Design review of a nanobody against a Methylacidimicrobium DUF4325 protein

The starting design is a 120-residue nanobody that sets all three CDR loops against a largely helical face of its target, a DUF4325 domain-containing protein from Methylacidimicrobium. The structures and every shift in binding described here come from prediction, not experiment.

Target: MTHEFFMKELFGCFLADGDQANAFRFNEVEAKTSLGSLIVFDFEGVTNMTESFSNALFGNLAEDHPFDLIDRVRFKNCSPLIRGFLVSAVSHGIERGKRLARSE

Starting nanobody: QVQLQESGGGLVQAGGSLRLSCAASGSILSILKMDWDRQAPGKQRELVATIIANGTTNYADSVKGRFTISRDNAKNTVYLQMNSLKPEDTAVYYCNAKAFSPRDPMGEYWGQGTQVTVSS

Predicted complex (target, then binder):
């Protein structure tokens, strides 16, 4: 099943509140990906985002559930600025999830 | 465009080894995951091995202990070291990537495939 989240409708044009992002990640996003759902984040009308928001939602999802993010999450209507926040948050989140005892 | 190129396939005797390479090129912002899949004649494509950006790996049960996936971040290249090869490993091997690119922030890309043939 595909669930689409319209980020401007949910949070406004400036995605800034990391506490809201964290609650949304836990209550809505992870709840759906754990059931095998596809998630689409639509950024139409979103003009900016903070590192706090992008890390709380996308960075932490990438850290805790990298395979769910990579396999089940898609992004639509991203400005170059929003894309930059996404790349940074997701890439750093995946790296933070690295296990210290892992053999490479 | 992101492009993937496999190499290293060929004919090898049972018990032998091969090392496959998958080089990624083009407009790549970040590679999040690289997979090796294979498809034998008349069979469905199956996942063989996966590696994500932080080095986490997974393997199909049929290849555990014999195959090793690894990544060279400096070259945007992923390898599949295949040891103790068996005739049932004969297949076309494909690499697949999930990556950020300027065109698509979670794009999926496939290589053309490389033939591996294991003779008895």
């Amino acid at each position: 099943m595909t669930h689409e989240f319209f980020m401007k409708e949910l949070f406004g044009c400036f995605l800034a509140d990391g506490d809201q992002a964290n609650a949304f990640r836990f209550n809505e996003v992870e709840a759906k990906t754990s059931l095998g759902s596809l998630i689409v984040f639509d950024f139409e009308g979103v003009t900016n985002m903070t590192e706090s928001f992008s890390n709380a939602l996308f960075g932490n999802l990438a850290e805790d559930h990298p395979f769910d993010l990579i396999d089940r999450v898609r992004f639509k209507n991203c400005s170059p600025l929003i894309r930059g926040f996404l790349v940074s948050a997701v890439s750093h989140g995946i790296e933070r999830g690295k296990r210290l005892a892992r053999s490479e | 465009q992101v492009q993937l190129q496999e190499s290293g396939g060929g004919l090898v005797q049972a018990g032998g080894s091969l090392r496959l390479s998958c080089a990624a090129s083009g407009s790549i912002l970040s590679i999040l995951k690289m997979d090796w899949d294979r498809q034998a004649p008349g069979k469905q494509r199956e996942l063989v091995a996966t590696i994500i950006a932080n080095g986490t790996t997974n393997y199909a049960d049929s290849v555990k202990g014999r195959f090793t996936i690894s990544r060279d971040n400096a070259k945007n290249t992923v390898y599949l070291q295949m040891n103790s090869l068996k005739p049932e490993d004969t297949a076309v091997y494909y690499c697949n990537a999930k990556a950020f690119s300027p065109r698509d922030p979670m794009g999926e890309y496939w290589g053309q495939g490389t033939q591996v043939t294991v003779s008895s």

Residues are numbered sequentially along each chain, without an antibody scheme. The binder's Leu32, Ile52 and Thr56 cover a hydrophobic patch formed by target Pro66, Phe67, Ile70, Val90 and Ile94. From CDR3, Phe100, Pro105 and Met106 gather around target Phe75. Binder Lys33 and Lys98 both form salt bridges with target Asp71, while binder Ser30 and Asn54 add hydrogen bonds.

Round 1 tries I52L/T56S in CDR2. Ile52 rests against target Pro66, Phe67 and Ile70, and Thr56 against Phe67. The variant is predicted to bind worse, so the starting design remains the parent. Leu52 loses target Ile70, and Ser56 leaves Phe67 to touch target Leu100 and hydrogen-bond to its backbone. Thinner coverage of the hydrophobic patch probably outweighs the new bond.

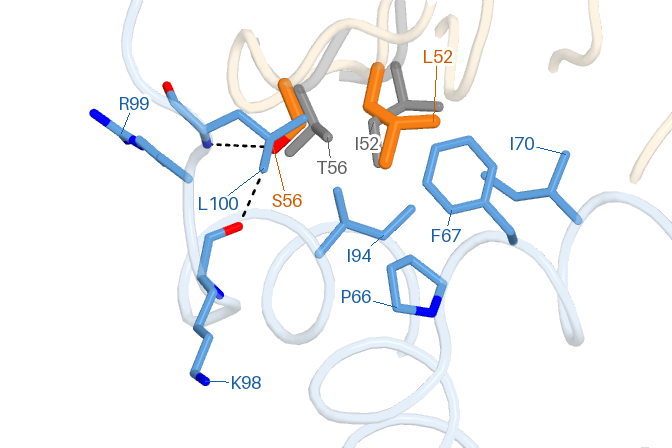
I52L/T56S near target Pro66, Phe67, Ile70 and Leu100, with old side chains in gray, new ones in orange and target residues in blue. Throughout, dashed lines are the polar contacts of just the one model drawn; only those that persist from model to model count as bonds in the text.

Round 2 pairs CDR2 and CDR3 mutations in N54K/S101E. Asn54 hydrogen-bonds to the backbone of target Ile94 and lies against both that residue and target Lys98, while Ser101 only grazes target Arg83. By the model, this design is far less likely to bind. It has no reliable pose to inspect, though placing a lysine beside the target's Lys98 could cause repulsion.

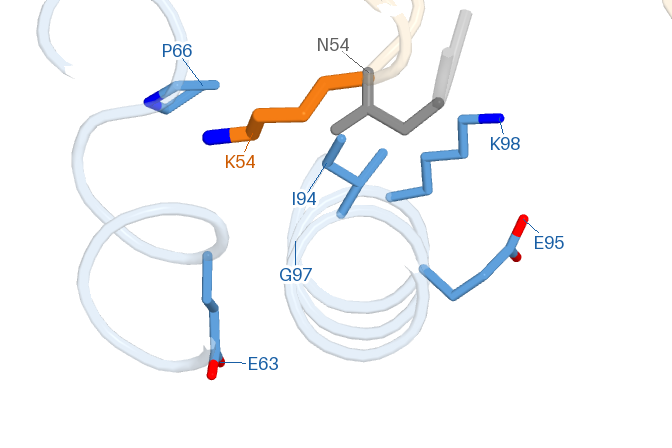
N54K with target Ile94, Glu95 and Lys98.

In round 3 the mutations are T50D/F100N. Thr50 just reaches target Phe67, whereas Phe100 sits among target Phe75, Val87 and Val90. Predicted binding is much worse. The pose shifts, Asp50 finds no lasting contact, and Asn100 lies by target Val87 and Ser91, bonding to the Val87 backbone. Binder Ala53 and Pro105 gain contacts, but Ile52 loses target Ile70 and Asn54 loses target Ile94. Making both residues more polar plausibly suits this greasy surface poorly.

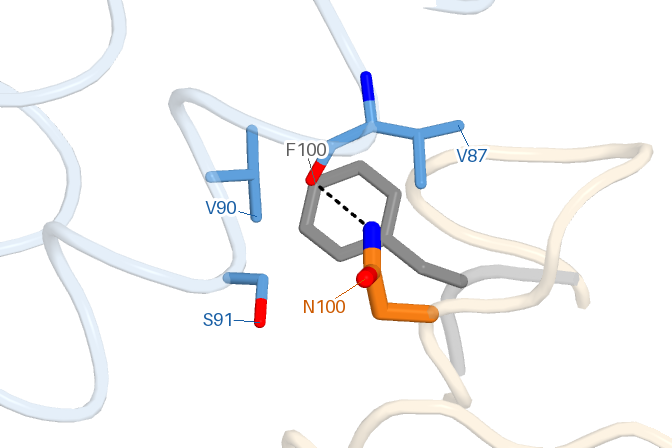
F100N by target Val87, Val90 and Ser91, with the old binder laid onto the new pose.

Round 4 tests S30T/P105R. Ser30 in CDR1 hydrogen-bonds to target Ser91, and Pro105 leans on target Phe75 and Arg83. The pair is predicted to bind worse than the parent. Thr30 loses the hydrogen bond and only skims the target. Arg105 bonds to the backbone of target Phe75 and contacts Phe75 and Lys76, but leaves Arg83. The cost may be the lost serine bond, or a positive charge placed among basic target residues.

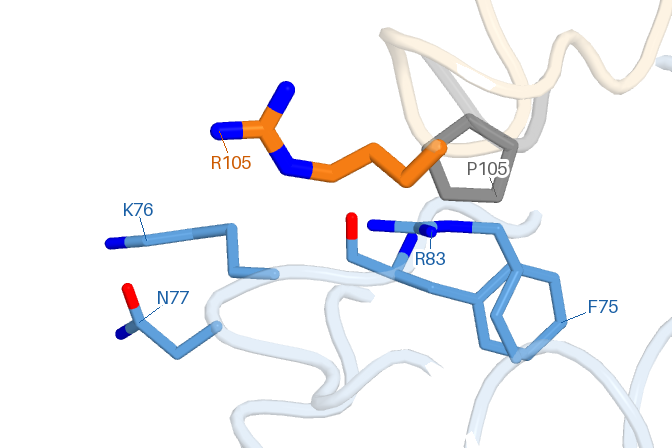
P105R among target Phe75, Lys76 and Arg83.

Round 5 changes neighbors in CDR1 with L32K/K33V. Leu32 touches target Ile70, Val90 and Ile94, and Lys33 runs along Ile70 to pair with target Asp71. The model finds binding far less likely and gives no dependable pose. The mutations put a charge on a hydrophobic patch and remove one from a salt bridge, and either could be responsible.

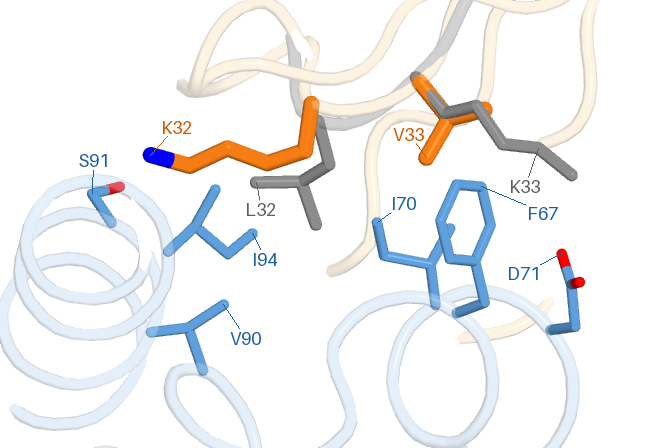
L32K/K33V laid onto the parent's pose, near target Ile70, Asp71, Val90 and Ile94.

Round 6 introduces T50I/N54G, replacing the threonine at the edge of target Phe67 and the asparagine bonded to target Ile94. This variant is predicted to bind much worse, and its placement is uncertain. Glycine has no side chain to bond or pack with and may loosen CDR2, although a contribution from Ile50 cannot be excluded.

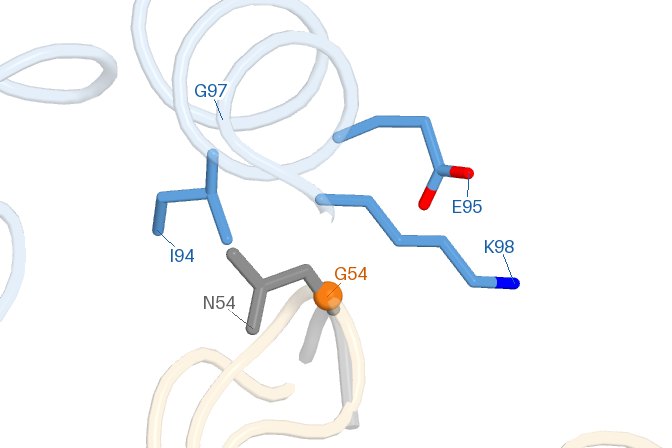
N54G laid onto the parent's pose, beside target Ile94 and Lys98.

Round 7 combines K33I/N54H. In the parent, Lys33 engages target Ile70 and Asp71, and Asn54 engages target Ile94 and Lys98. Binding is far less likely by the model, with no trustworthy pose. Isoleucine cannot form the salt bridge, and a histidine ring may not reproduce the asparagine's bonding geometry, so both polar anchors may be gone.

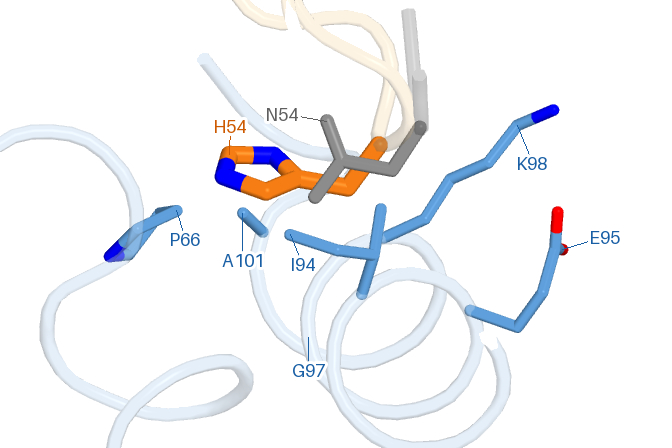
N54H with target Pro66, Ile94 and Lys98.

Round 8 tries S30K/P105L, replacing the serine bonded to target Ser91 and the proline on target Phe75 and Arg83. The design is predicted to bind better and becomes the parent. Lys30 lies against Ser91 without the hydrogen bond, and Leu105 keeps the proline's partners while reaching target Leu86. Binder Leu32 loses target Val90. Leucine plausibly fills this mostly nonpolar site better than proline or arginine, but its effect cannot be separated from that of Lys30.

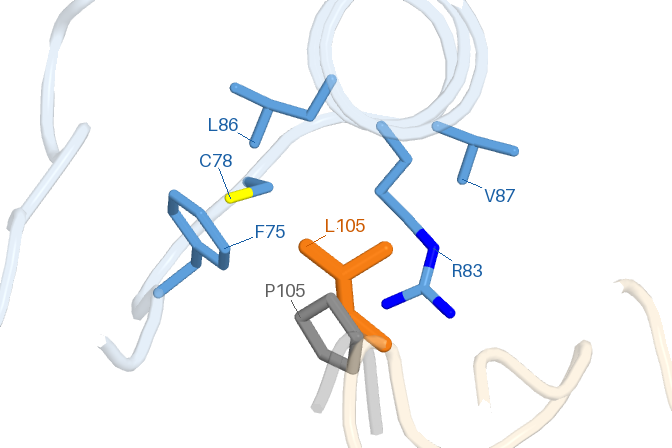
P105L among target Phe75, Arg83, Leu86 and Val87.

Round 9 applies K33R/T56I to the new parent. Lys33 contacts target Ile70 and Asp71, and Thr56 contacts target Phe67. The prediction is much worse binding. Yet Arg33 keeps both the packing and the salt bridge, and Ile56 still meets Phe67, so the contacts do not explain the drop.

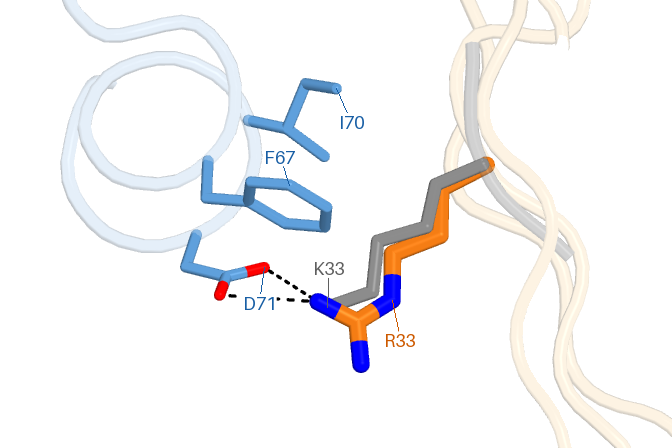
K33R beside target Phe67, Ile70 and Asp71.

Round 10 makes A53G/T56I. Ala53 lightly brushes target Ile94 and Glu95, and Thr56 sits on target Phe67. By the model, the variant is less likely to bind. Both positions keep their contacts, though binder Lys30 slips off target Ser91. Glycine may make the loop too flexible. T56I is also suspect, being shared with round 9, but neither round tests it alone.

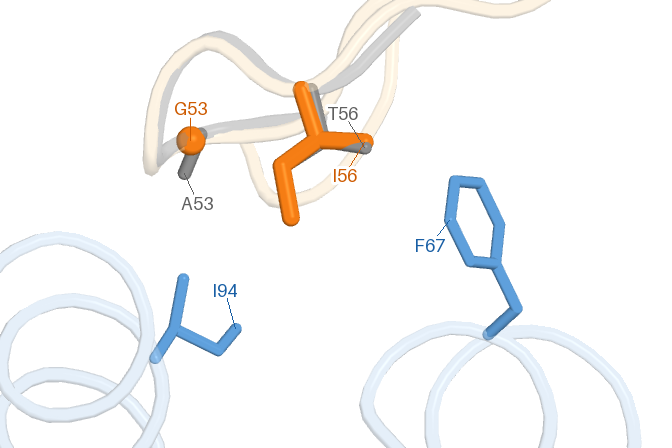
A53G/T56I with target Phe67 and Ile94.

In round 11, L32W/M106G enlarges one side chain and removes another. In this parent Leu32 touches target Ile70, and Met106 touches target Arg74 and Phe75. The design is predicted to bind far worse, and the model cannot place it with confidence. Tryptophan may be too bulky for the space beside Ile70, while glycine would give up the methionine's hold on the target strand.

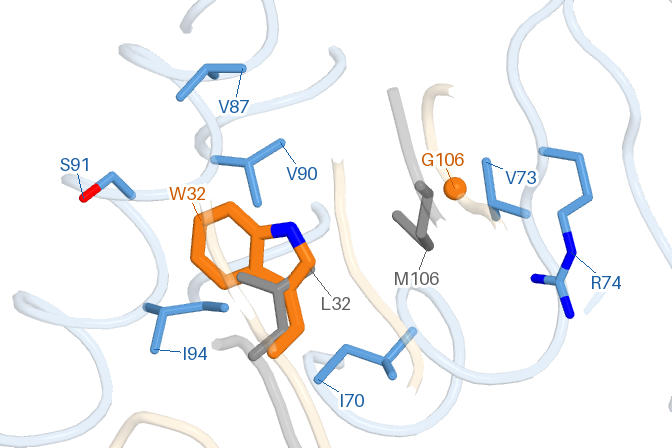
L32W/M106G near target Ile70, Arg74, Val90 and Ile94.

Round 12 brings in glutamates with N54E/L105E. Asn54 bonds to target Ile94, and Leu105 lies among target Phe75, Arg83 and Leu86. The model makes this variant much less likely to bind. Glu54 keeps the packing but loses the hydrogen bond. Glu105 gives up Leu86, forms a salt bridge with Arg83 and bonds to the backbone of target Asn77 and Cys78. CDR1 gains some contacts, while binder Lys30 and Thr56 lose theirs. The new polar interactions may not repay the cost of stripping water from the carboxylates.

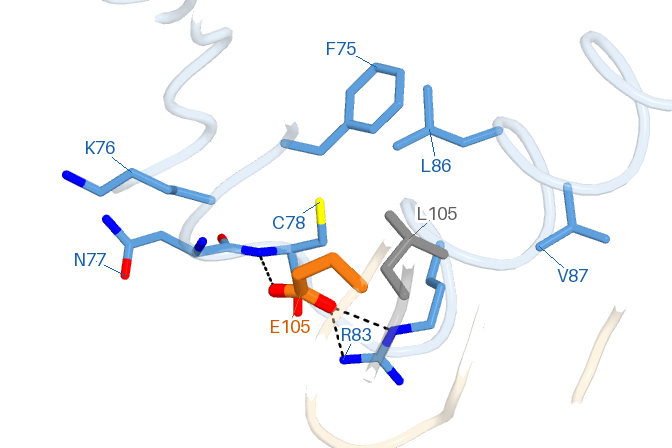
L105E with target Phe75, Asn77, Cys78 and Arg83.

Round 13 tests T56S/P102F. Thr56 rests on target Phe67, and the backbone of Pro102 hydrogen-bonds to target Arg83. Predicted binding is worse. Each new residue makes only glancing contact with its partner, and the backbone bond is gone. As in round 1, serine seems to miss threonine's methyl group, and proline may be what holds CDR3 in shape for the bond.

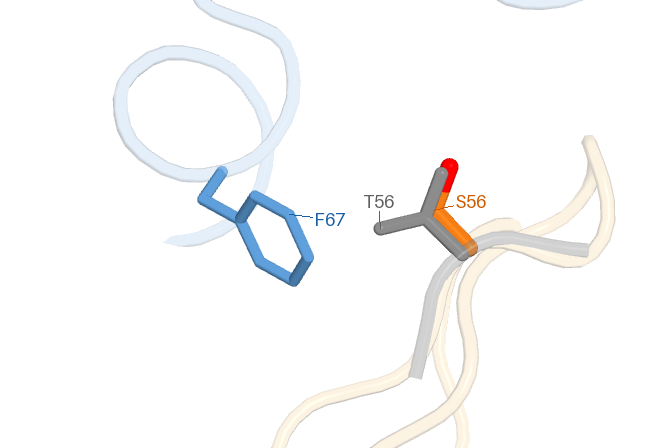
T56S next to target Phe67.

Round 14 turns to N54S/R103N. Asn54 has its bond to target Ile94, and Arg103 only fringes target Arg83. The variant is predicted to bind worse. Ser54 still touches target Ile94 and Lys98, but trades the Ile94 bond for one between its own backbone and that lysine. Asn103 stays peripheral, so the exchanged bond is a plausible, unproven cause.

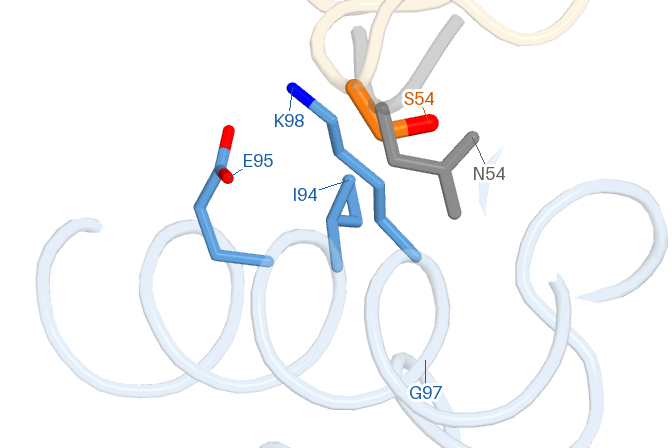
N54S by target Ile94, Gly97 and Lys98.

Round 15 alters the same positions with N54V/R103W, again starting from the bond to target Ile94 and the faint contact with target Arg83. Binding is far less likely, by the model. Val54 keeps the packing without the hydrogen bond, Trp103 hardly meets the target, and binder Lys98 now sits near the like charge of target Arg74. With the other position 54 variants, this suggests that packing alone is not enough there.

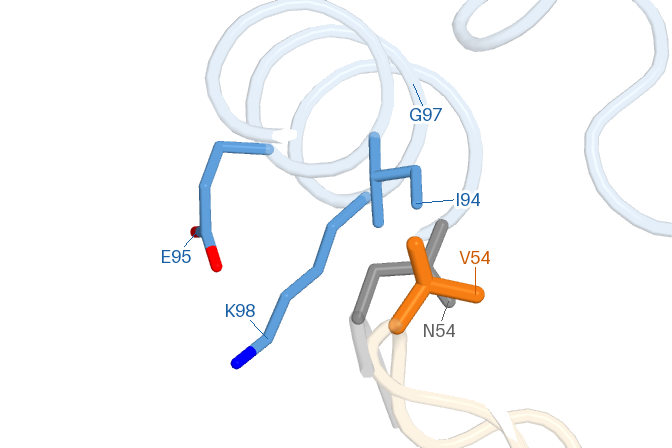
N54V by target Ile94, Glu95 and Lys98.

Round 16 makes K98R/A99L in CDR3. Binder Lys98 lies on target Ile70 and pairs with Asp71, while Ala99 has no consistent target contact. The design is predicted to bind better, and both mutations are kept. Arg98 gives up the salt bridge, bonds to the backbone of Ile70 and packs against target Ile70 and Arg74, despite the latter's positive charge. Leu99 makes no steady contact. Binder Lys30 gains a salt bridge with target Glu95, and Met106 exchanges target Arg74 for Leu69. The gain may come from arginine's longer reach, from Leu99 adjusting the loop, or from both.

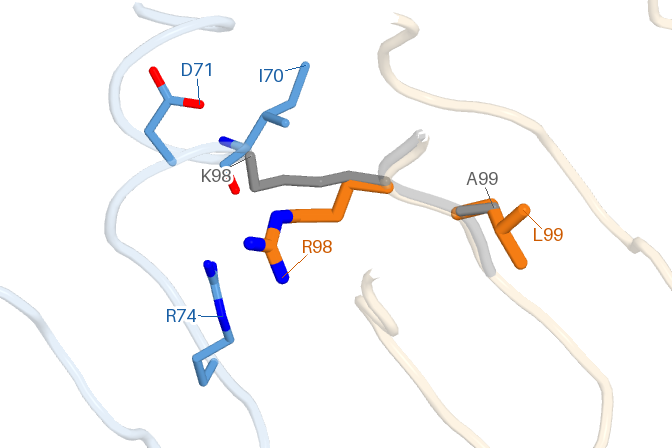
K98R/A99L with target Ile70, Asp71 and Arg74.

The best design overall carries S30K/K98R/A99L/P105L and is predicted to bind far better than the start, with a confidently modelled interface.

Final nanobody: QVQLQESGGGLVQAGGSLRLSCAASGSILKILKMDWDRQAPGKQRELVATIIANGTTNYADSVKGRFTISRDNAKNTVYLQMNSLKPEDTAVYYCNARLFSPRDLMGEYWGQGTQVTVSS

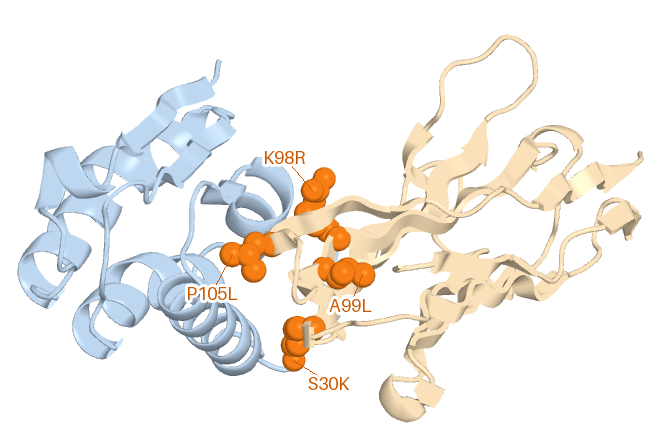
The whole final complex, with the target in pale blue, the binder in pale orange and side chains that differ from the start as orange spheres.

The predictions favor a binder that covers the target's hydrophobic face with well-fitted, mostly nonpolar side chains. Leu32 sits on target Ile70, Ile52 and Thr56 around Phe67, Phe100 on Val87 and Val90, and Leu105 and Met106 around Phe75. Specific polar contacts frame that core: binder Lys33 to target Asp71, Lys30 to Glu95, Asn54 and Arg98 to the backbones of Ile94 and Ile70, and the Pro102 backbone to Arg83.

Because every round changes a pair of residues, preferences at single positions remain inferences. The most consistent are to keep binder Lys33 and Asn54, since every variant replacing either is predicted to bind worse, even with arginine at 33. The predictions also disfavor charge at binder positions 32 and 105, tryptophan at 32, a polar residue at 100, replacements for Thr56 or Pro102, and glycine at 53, 54 or 106. They favor extending the nonpolar fit, and give little reason to trade it for extra hydrogen bonds or salt bridges.